Researcher: The site on the MGS-like domain of carbamoyl phosphate synthase large chain from Methanosarcina barkeri mixes hydrophobic side chains with acidic ones, across helices and loops. How can a nanobody cover the greasy parts while satisfying the charges?

The target sequence is NVLPLTGKVFLSIRNADKTELVDVAKKLQAAGLELMGTEGTVNYLAQHGVFMDVVKKVHDGSPNVIDMMRRDEVNLIINTPTSKQSRRDGSRIRRAAVDFKVPYITTMQAAIAAAAAIETMKKGEELTIKSINEYHKEMEEE

The starting nanobody is DVQLQASGGGSVQAGGSLRLSCVASQNIFSKYIIGWYRQVPGSQRERVALIYKDNINYAGSVEGRFTISRDNAKNSIYLQMNNLKPEDSAVYYCRASRYEPYWGQGTQVTVSS

Predicted starting complex, target first:
């Protein structure tokens, strides 16, 4: 269950969680991750300045997130369903995520924690690169 | 399949203006994320301006100078580019995406100092 530092994140978020979603999405994009999601999530995020590509809901057919997992085109899934149909889709997505070994998050609380962890790990990468560059600069000046 | 045809590029002096047009083969405004990207040789295409339904997003480097708009009756989007800078020189591509991206052929914009 290793969180990705690069690649693509699928988001499908229930309305109750969407207030918290904007900060999560901004952190993930700032970390360099590419976002995608179902139309409701895409529309909500677009209203808040975060644009991402639309993916079909599983019950609407192909291509959807399960097809993308099969193609190794998704590295993290955040799915917080509320309707009976979205819960059935969620069960199919979870099964596929196990099969294709894609990390799968089902609560906004976990999503917030994951985004914070990714942000922290990316800052660690930046500090390491900065220190290496500073070291090389010192050697060149000498 | 969505076919996109971009036009309106050309040469202009710094500080000038150009208006790009992109015509789609079908109605793209209710369901597609649509807009403009640009590319200089040796670099990746970068986002310039996007529309999704009633929402608009601009790259920071063009905000305040470029305006994206649409004409639903003509299946067209436009990019009004004002106060052009040499850094804006690129091939400009229109893009429409819902489940797959569709790209127009590019139109060259050249801004001389």

Modeller: Every structure and outcome here is computed, and none is measured. Numbering is sequential along each chain, not by an antibody scheme. Initially the binder's CDR2 gathers around target Phe51 and a neighbouring helix, while CDR3 reaches target Glu39 and the stretch from Asp53 to Lys56.

Researcher: The first trial is R95K, in CDR3. How does it fare?

Modeller: Predicted binding is weaker. The binder's Arg95 forms a salt bridge with target Asp53, whereas lysine finds no lasting partner. Charge alone seems insufficient, perhaps because the bridge needs arginine's reach and broad guanidinium group.

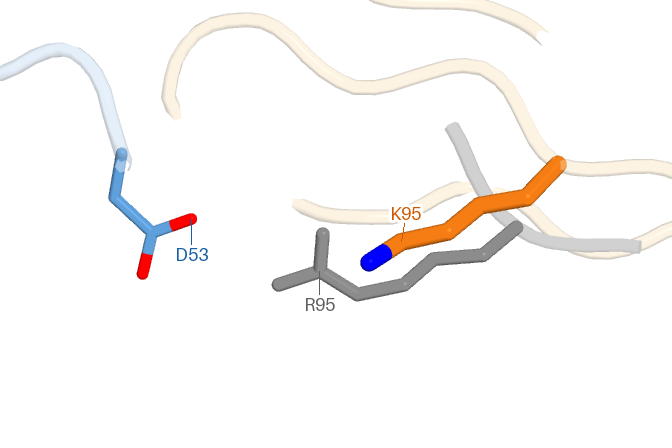
R95K beside target Asp53, with the old side chain gray, the new one orange and target residues blue. Here and below, any dashes link polar atoms that lie close in one sampled model; some don't hold up in repeat predictions, and the text doesn't count them.

Researcher: What about L50N+R98Q, in CDR2 and CDR3?

Modeller: That is a large predicted loss. Binder position 50 still meets target Phe51, though with a polar amide. Gln98 gives up arginine's salt bridge to target Glu39 and makes a main-chain hydrogen bond with target Val54. Either change could be responsible.

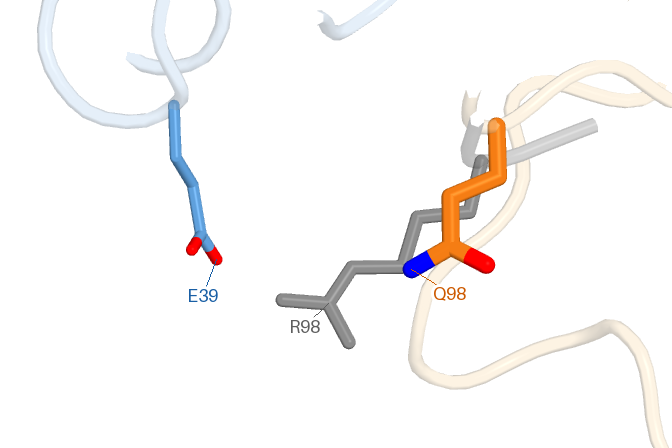
R98Q with target Glu39.

Researcher: And R98T by itself?

Modeller: It ranks far lower. Threonine is short and neutral, so it cannot reproduce the bridge to target Glu39, but the prediction gives no reliable placement from which to read its contacts.

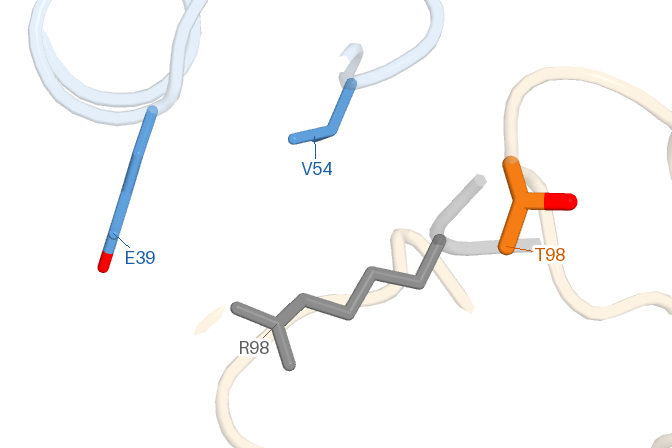
R98T with target Glu39 and Val54.

Researcher: What does N55Y+N57Y do in CDR2?

Modeller: Predicted affinity is higher, and this becomes the incumbent. The binder's Tyr55 lies against target Ala46, Gln47 and Phe51, as asparagine did. Tyr57 stays on Phe51 but forfeits a hydrogen bond to the backbone of target Gly49. Elsewhere, the binder's framework Arg47 gains a hydrogen bond to the Phe51 backbone, and its Tyr52 and Lys53 gain bonds to target Asn43. The larger rings plausibly cover this patch better, though their individual shares are unknown.

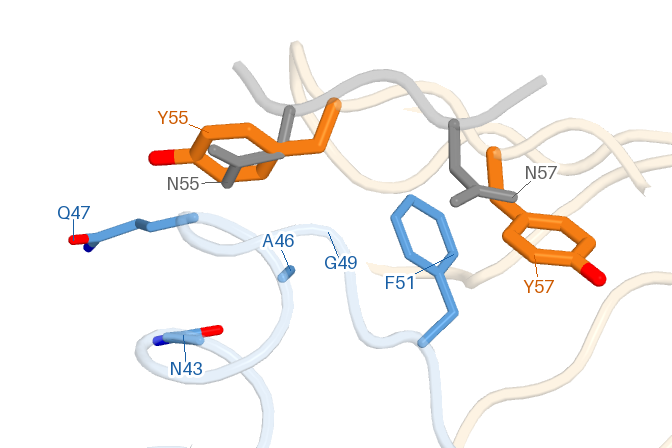
N55Y+N57Y with target Asn43, Ala46, Gln47, Gly49 and Phe51.

Researcher: How about I33L, in CDR1?

Modeller: It is predicted to improve binding, so it joins the two tyrosines in the incumbent. Isoleucine only grazes target Val42 and the run from Phe51 to Val54. Leucine settles against Phe51 and Met52, and the binder's Tyr52 now reaches target Val54. Moving the branch one carbon outward seems to give a closer hydrophobic fit.

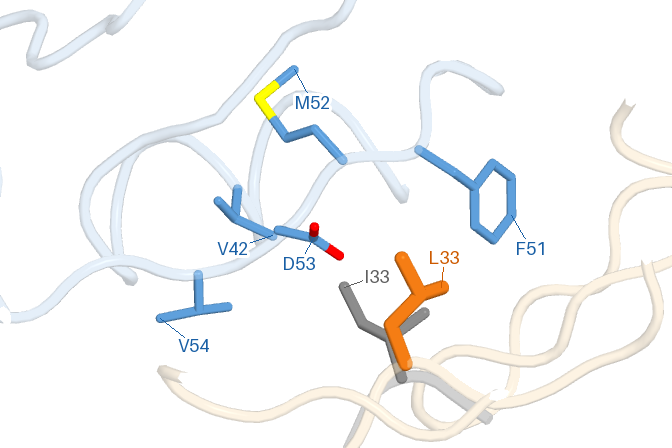
I33L with target Val42, Phe51, Met52, Asp53 and Val54.

Researcher: Does D54E, in CDR2, make a difference?

Modeller: It ranks about level, and the incumbent stands. Neither acid engages the target consistently, so the extra methylene has little to act on.

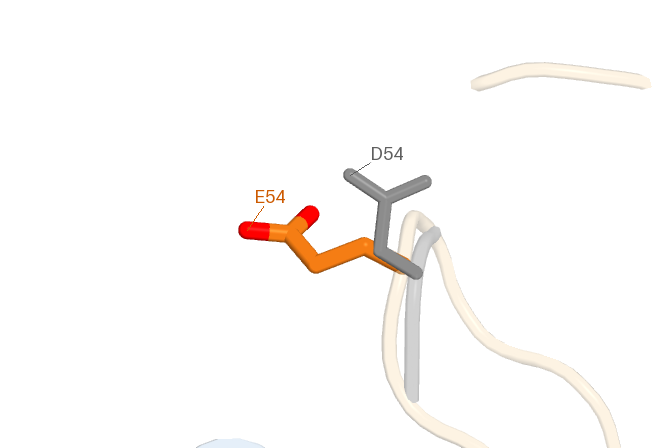
D54E, with no target residue close enough to be drawn.

Researcher: And its neighbour, with K53S?

Modeller: Predicted affinity is essentially unchanged, and lysine stays. The binder's Lys53, which began in a salt bridge with target Glu39, bonds to target Asn43 in the incumbent. Serine loses that hydrogen bond, suggesting it contributes little.

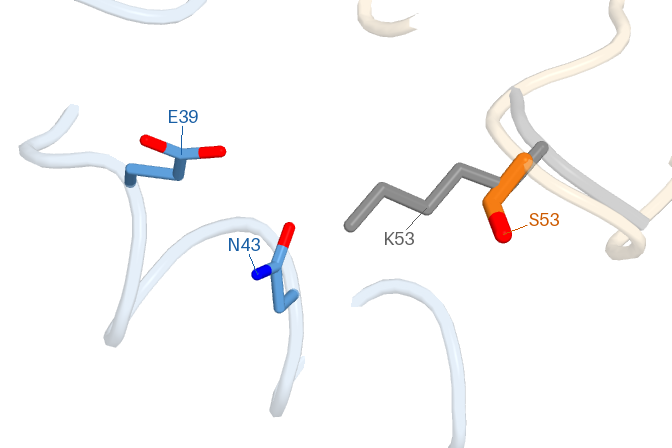
K53S with target Glu39 and Asn43.

Researcher: What happens with I34A+R98Y, in CDR1 and CDR3?

Modeller: The pair is predicted to impair binding. Binder position 34 holds no target contact with either residue. Arg98 by now only brushes target Glu39 and Val54, and tyrosine keeps hold of neither. The binder also loses Ser97's hydrogen bond to target Asp53 and Tyr99's contact with target Val55. CDR3 may be shifting, but either change could cause that.

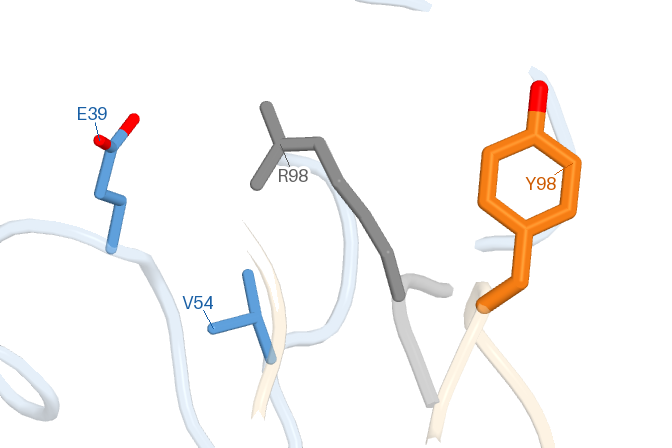
R98Y with target Glu39 and Val54.

Researcher: What of S30D+E100I, in the same two loops?

Modeller: There is no clear predicted gain or loss, so neither is kept. Binder position 30 remains without a partner. Glu100 rests against target Pro63, which isoleucine only skims, and the binder's Lys53 lets go of target Asn43. Both contacts appear dispensable.

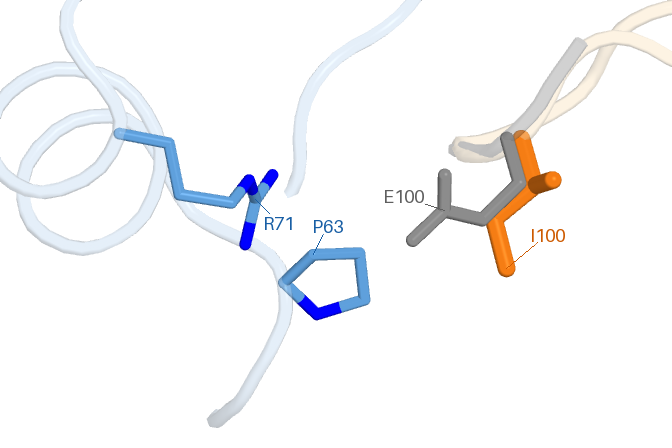
E100I with target Pro63 and Arg71.

Researcher: How does Y52H do, in CDR2?

Modeller: It ranks below the incumbent. The binder's Tyr52 spans target Val42, Asn43, Ala46, Phe51 and Val54, with a hydrogen bond to Asn43. Histidine preserves that bond and the contacts with Ala46 and Phe51, but misses both valines. The larger ring's hydrophobic coverage is probably what matters.

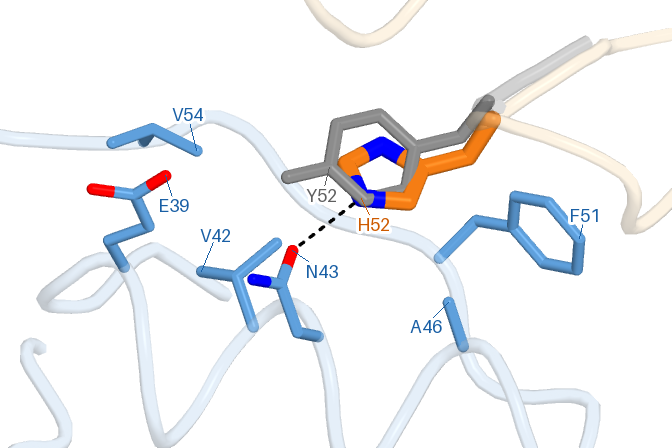
Y52H with target Glu39, Val42, Asn43, Ala46, Phe51 and Val54.

Researcher: And E100I alone?

Modeller: Predicted binding stays much the same. Contact with target Pro63 again thins, and a hydrophobic side chain offers no evident advantage there. The binder keeps Glu100.

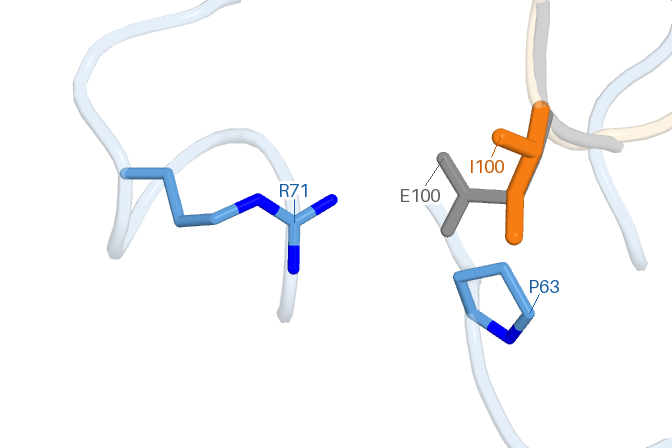
E100I with target Pro63 and Arg71.

Researcher: What about K53T+Y55F, both in CDR2?

Modeller: They rank alongside the incumbent without displacing it. Thr53 drops the bond to target Asn43, while Phe55 retains tyrosine's contacts with target Ala46, Gln47 and Phe51. The binder's Lys31 also picks up a salt bridge with target Glu39. The hydroxyl at 55 looks unnecessary, although offsetting effects are possible.

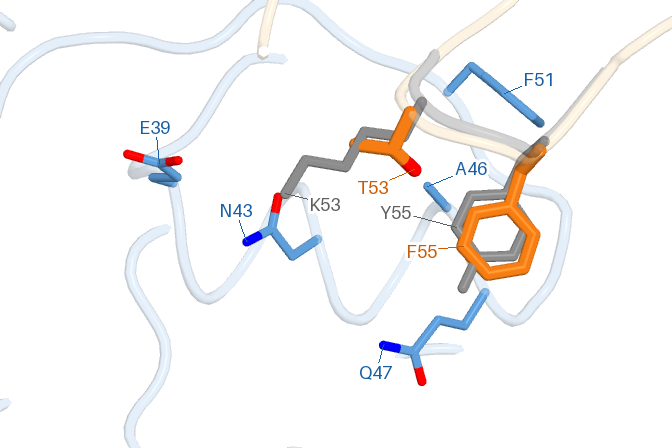
K53T+Y55F with target Glu39, Asn43, Ala46, Gln47 and Phe51.

Researcher: And S30D alone?

Modeller: Predicted affinity holds steady, and serine remains. Neither residue makes a persistent contact from this part of CDR1, which may be why the added charge goes unnoticed.

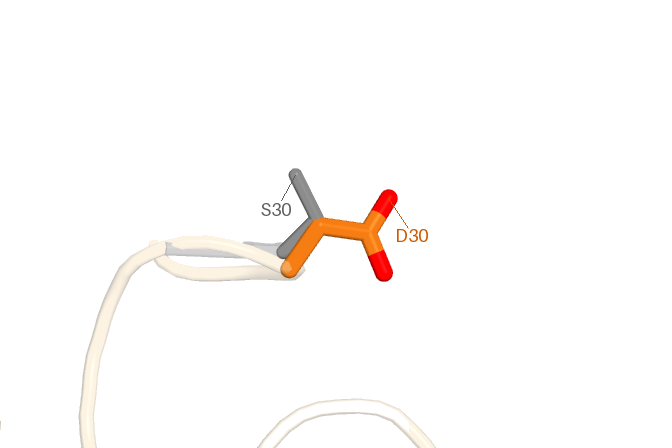
S30D, with no target residue close enough to be drawn.

Researcher: What does Y99F do in CDR3?

Modeller: The ranking hardly moves, so tyrosine is retained. The binder's Phe99 keeps the main-chain hydrogen bond with target Val54 and still lies along Val54, Val55 and Lys56, losing only Pro63. The ring and backbone seem to do the work.

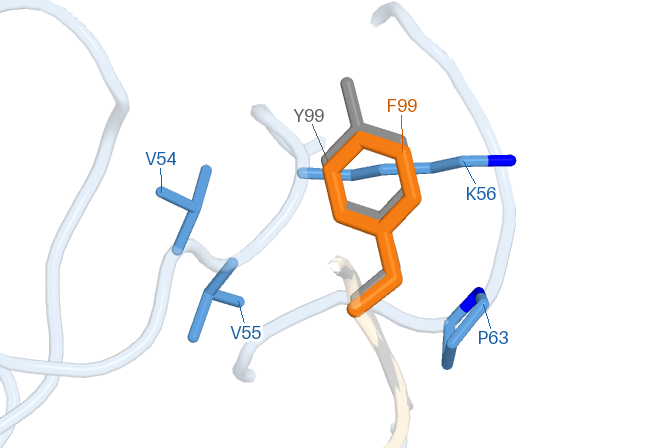
Y99F with target Val54, Val55, Lys56 and Pro63.

Researcher: And the same swap in CDR2, Y57F?

Modeller: Predicted binding is comparable, and the incumbent stays. Either ring sits against target Phe51, so the hydroxyl apparently adds little.

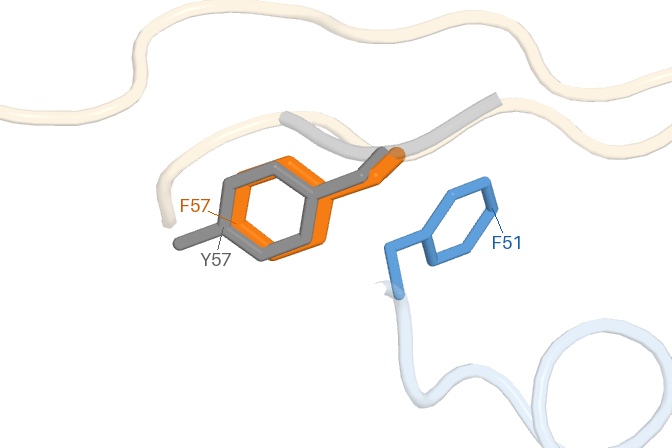
Y57F with target Phe51.

Researcher: How does L33T fare in CDR1?

Modeller: Predicted affinity is lower. Leucine nestles against target Phe51 and Met52, whereas threonine just grazes Met52. The binder's Tyr52 also loses target Val54, and its Ser97 loses the bond to target Asp53. Like isoleucine, threonine branches next to the backbone, and it is smaller and more polar, so it probably fills this space poorly.

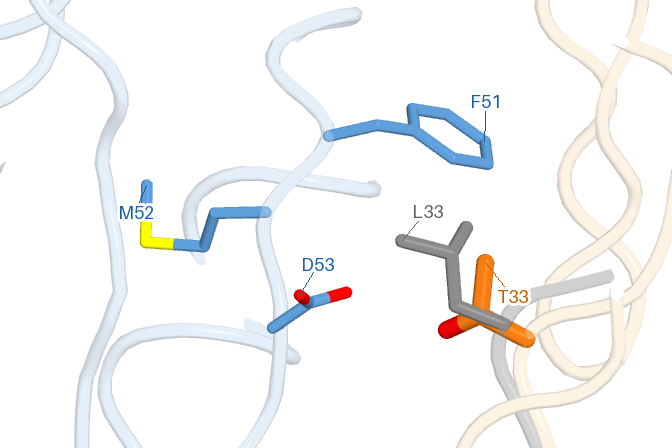
L33T with target Phe51, Met52 and Asp53.

Researcher: And combined with a CDR3 change, L33T+R95Y?

Modeller: Predicted binding is much weaker than the incumbent's. Thr33 has only glancing contact with target Phe51 and Met52. Tyr95 replaces the salt bridge to target Asp53 with a hydrogen bond, and the binder's Ser97 again loses its own. The drop exceeds that of L33T alone, suggesting a neutral donor cannot stand in for arginine.

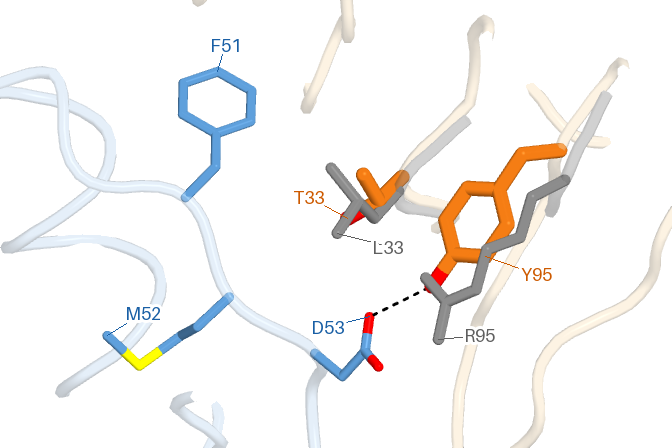
L33T+R95Y with target Phe51, Met52 and Asp53.

Researcher: Which design comes out best overall?

Modeller: The one carrying I33L+N55Y+N57Y. It ranks above the start, and its interface is predicted with confidence.

Its sequence is DVQLQASGGGSVQAGGSLRLSCVASQNIFSKYLIGWYRQVPGSQRERVALIYKDYIYYAGSVEGRFTISRDNAKNSIYLQMNNLKPEDSAVYYCRASRYEPYWGQGTQVTVSS

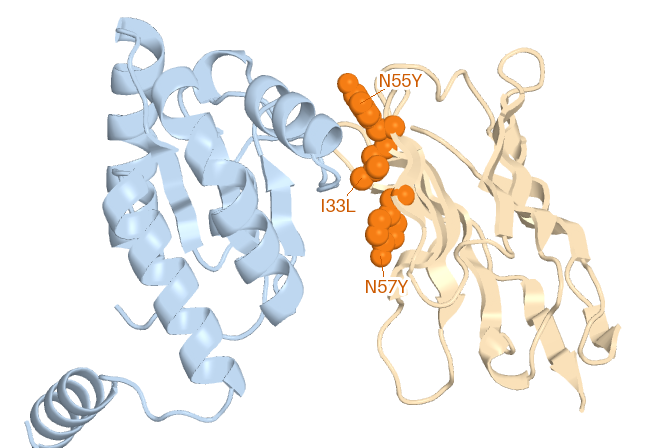
The whole final complex, with the target pale blue, the binder pale orange and side chains that differ from the start as orange spheres.

Researcher: So what does this target want from a binder?

Modeller: The predictions favor close hydrophobic coverage around target Phe51. On the binder, that means leucine at 33, tyrosine at 52 and aromatic rings at 55 and 57, alongside Leu50, with Arg47 bonding to the target's backbone. They also favor Arg95 opposite target Asp53, supported by Ser97, while a ring at 99 lies along target Val54 to Lys56. Binder positions 30, 53, 54 and 100 tolerate the changes tried, as do the tyrosines at 55, 57 and 99 when swapped for phenylalanine.

They argue against beta-branched residues at binder position 33, histidine at 52, and lysine or tyrosine at 95. Replacing Arg98 is also best avoided: every trial that does so ranks lower, although its faint contacts in the improved design do not explain why.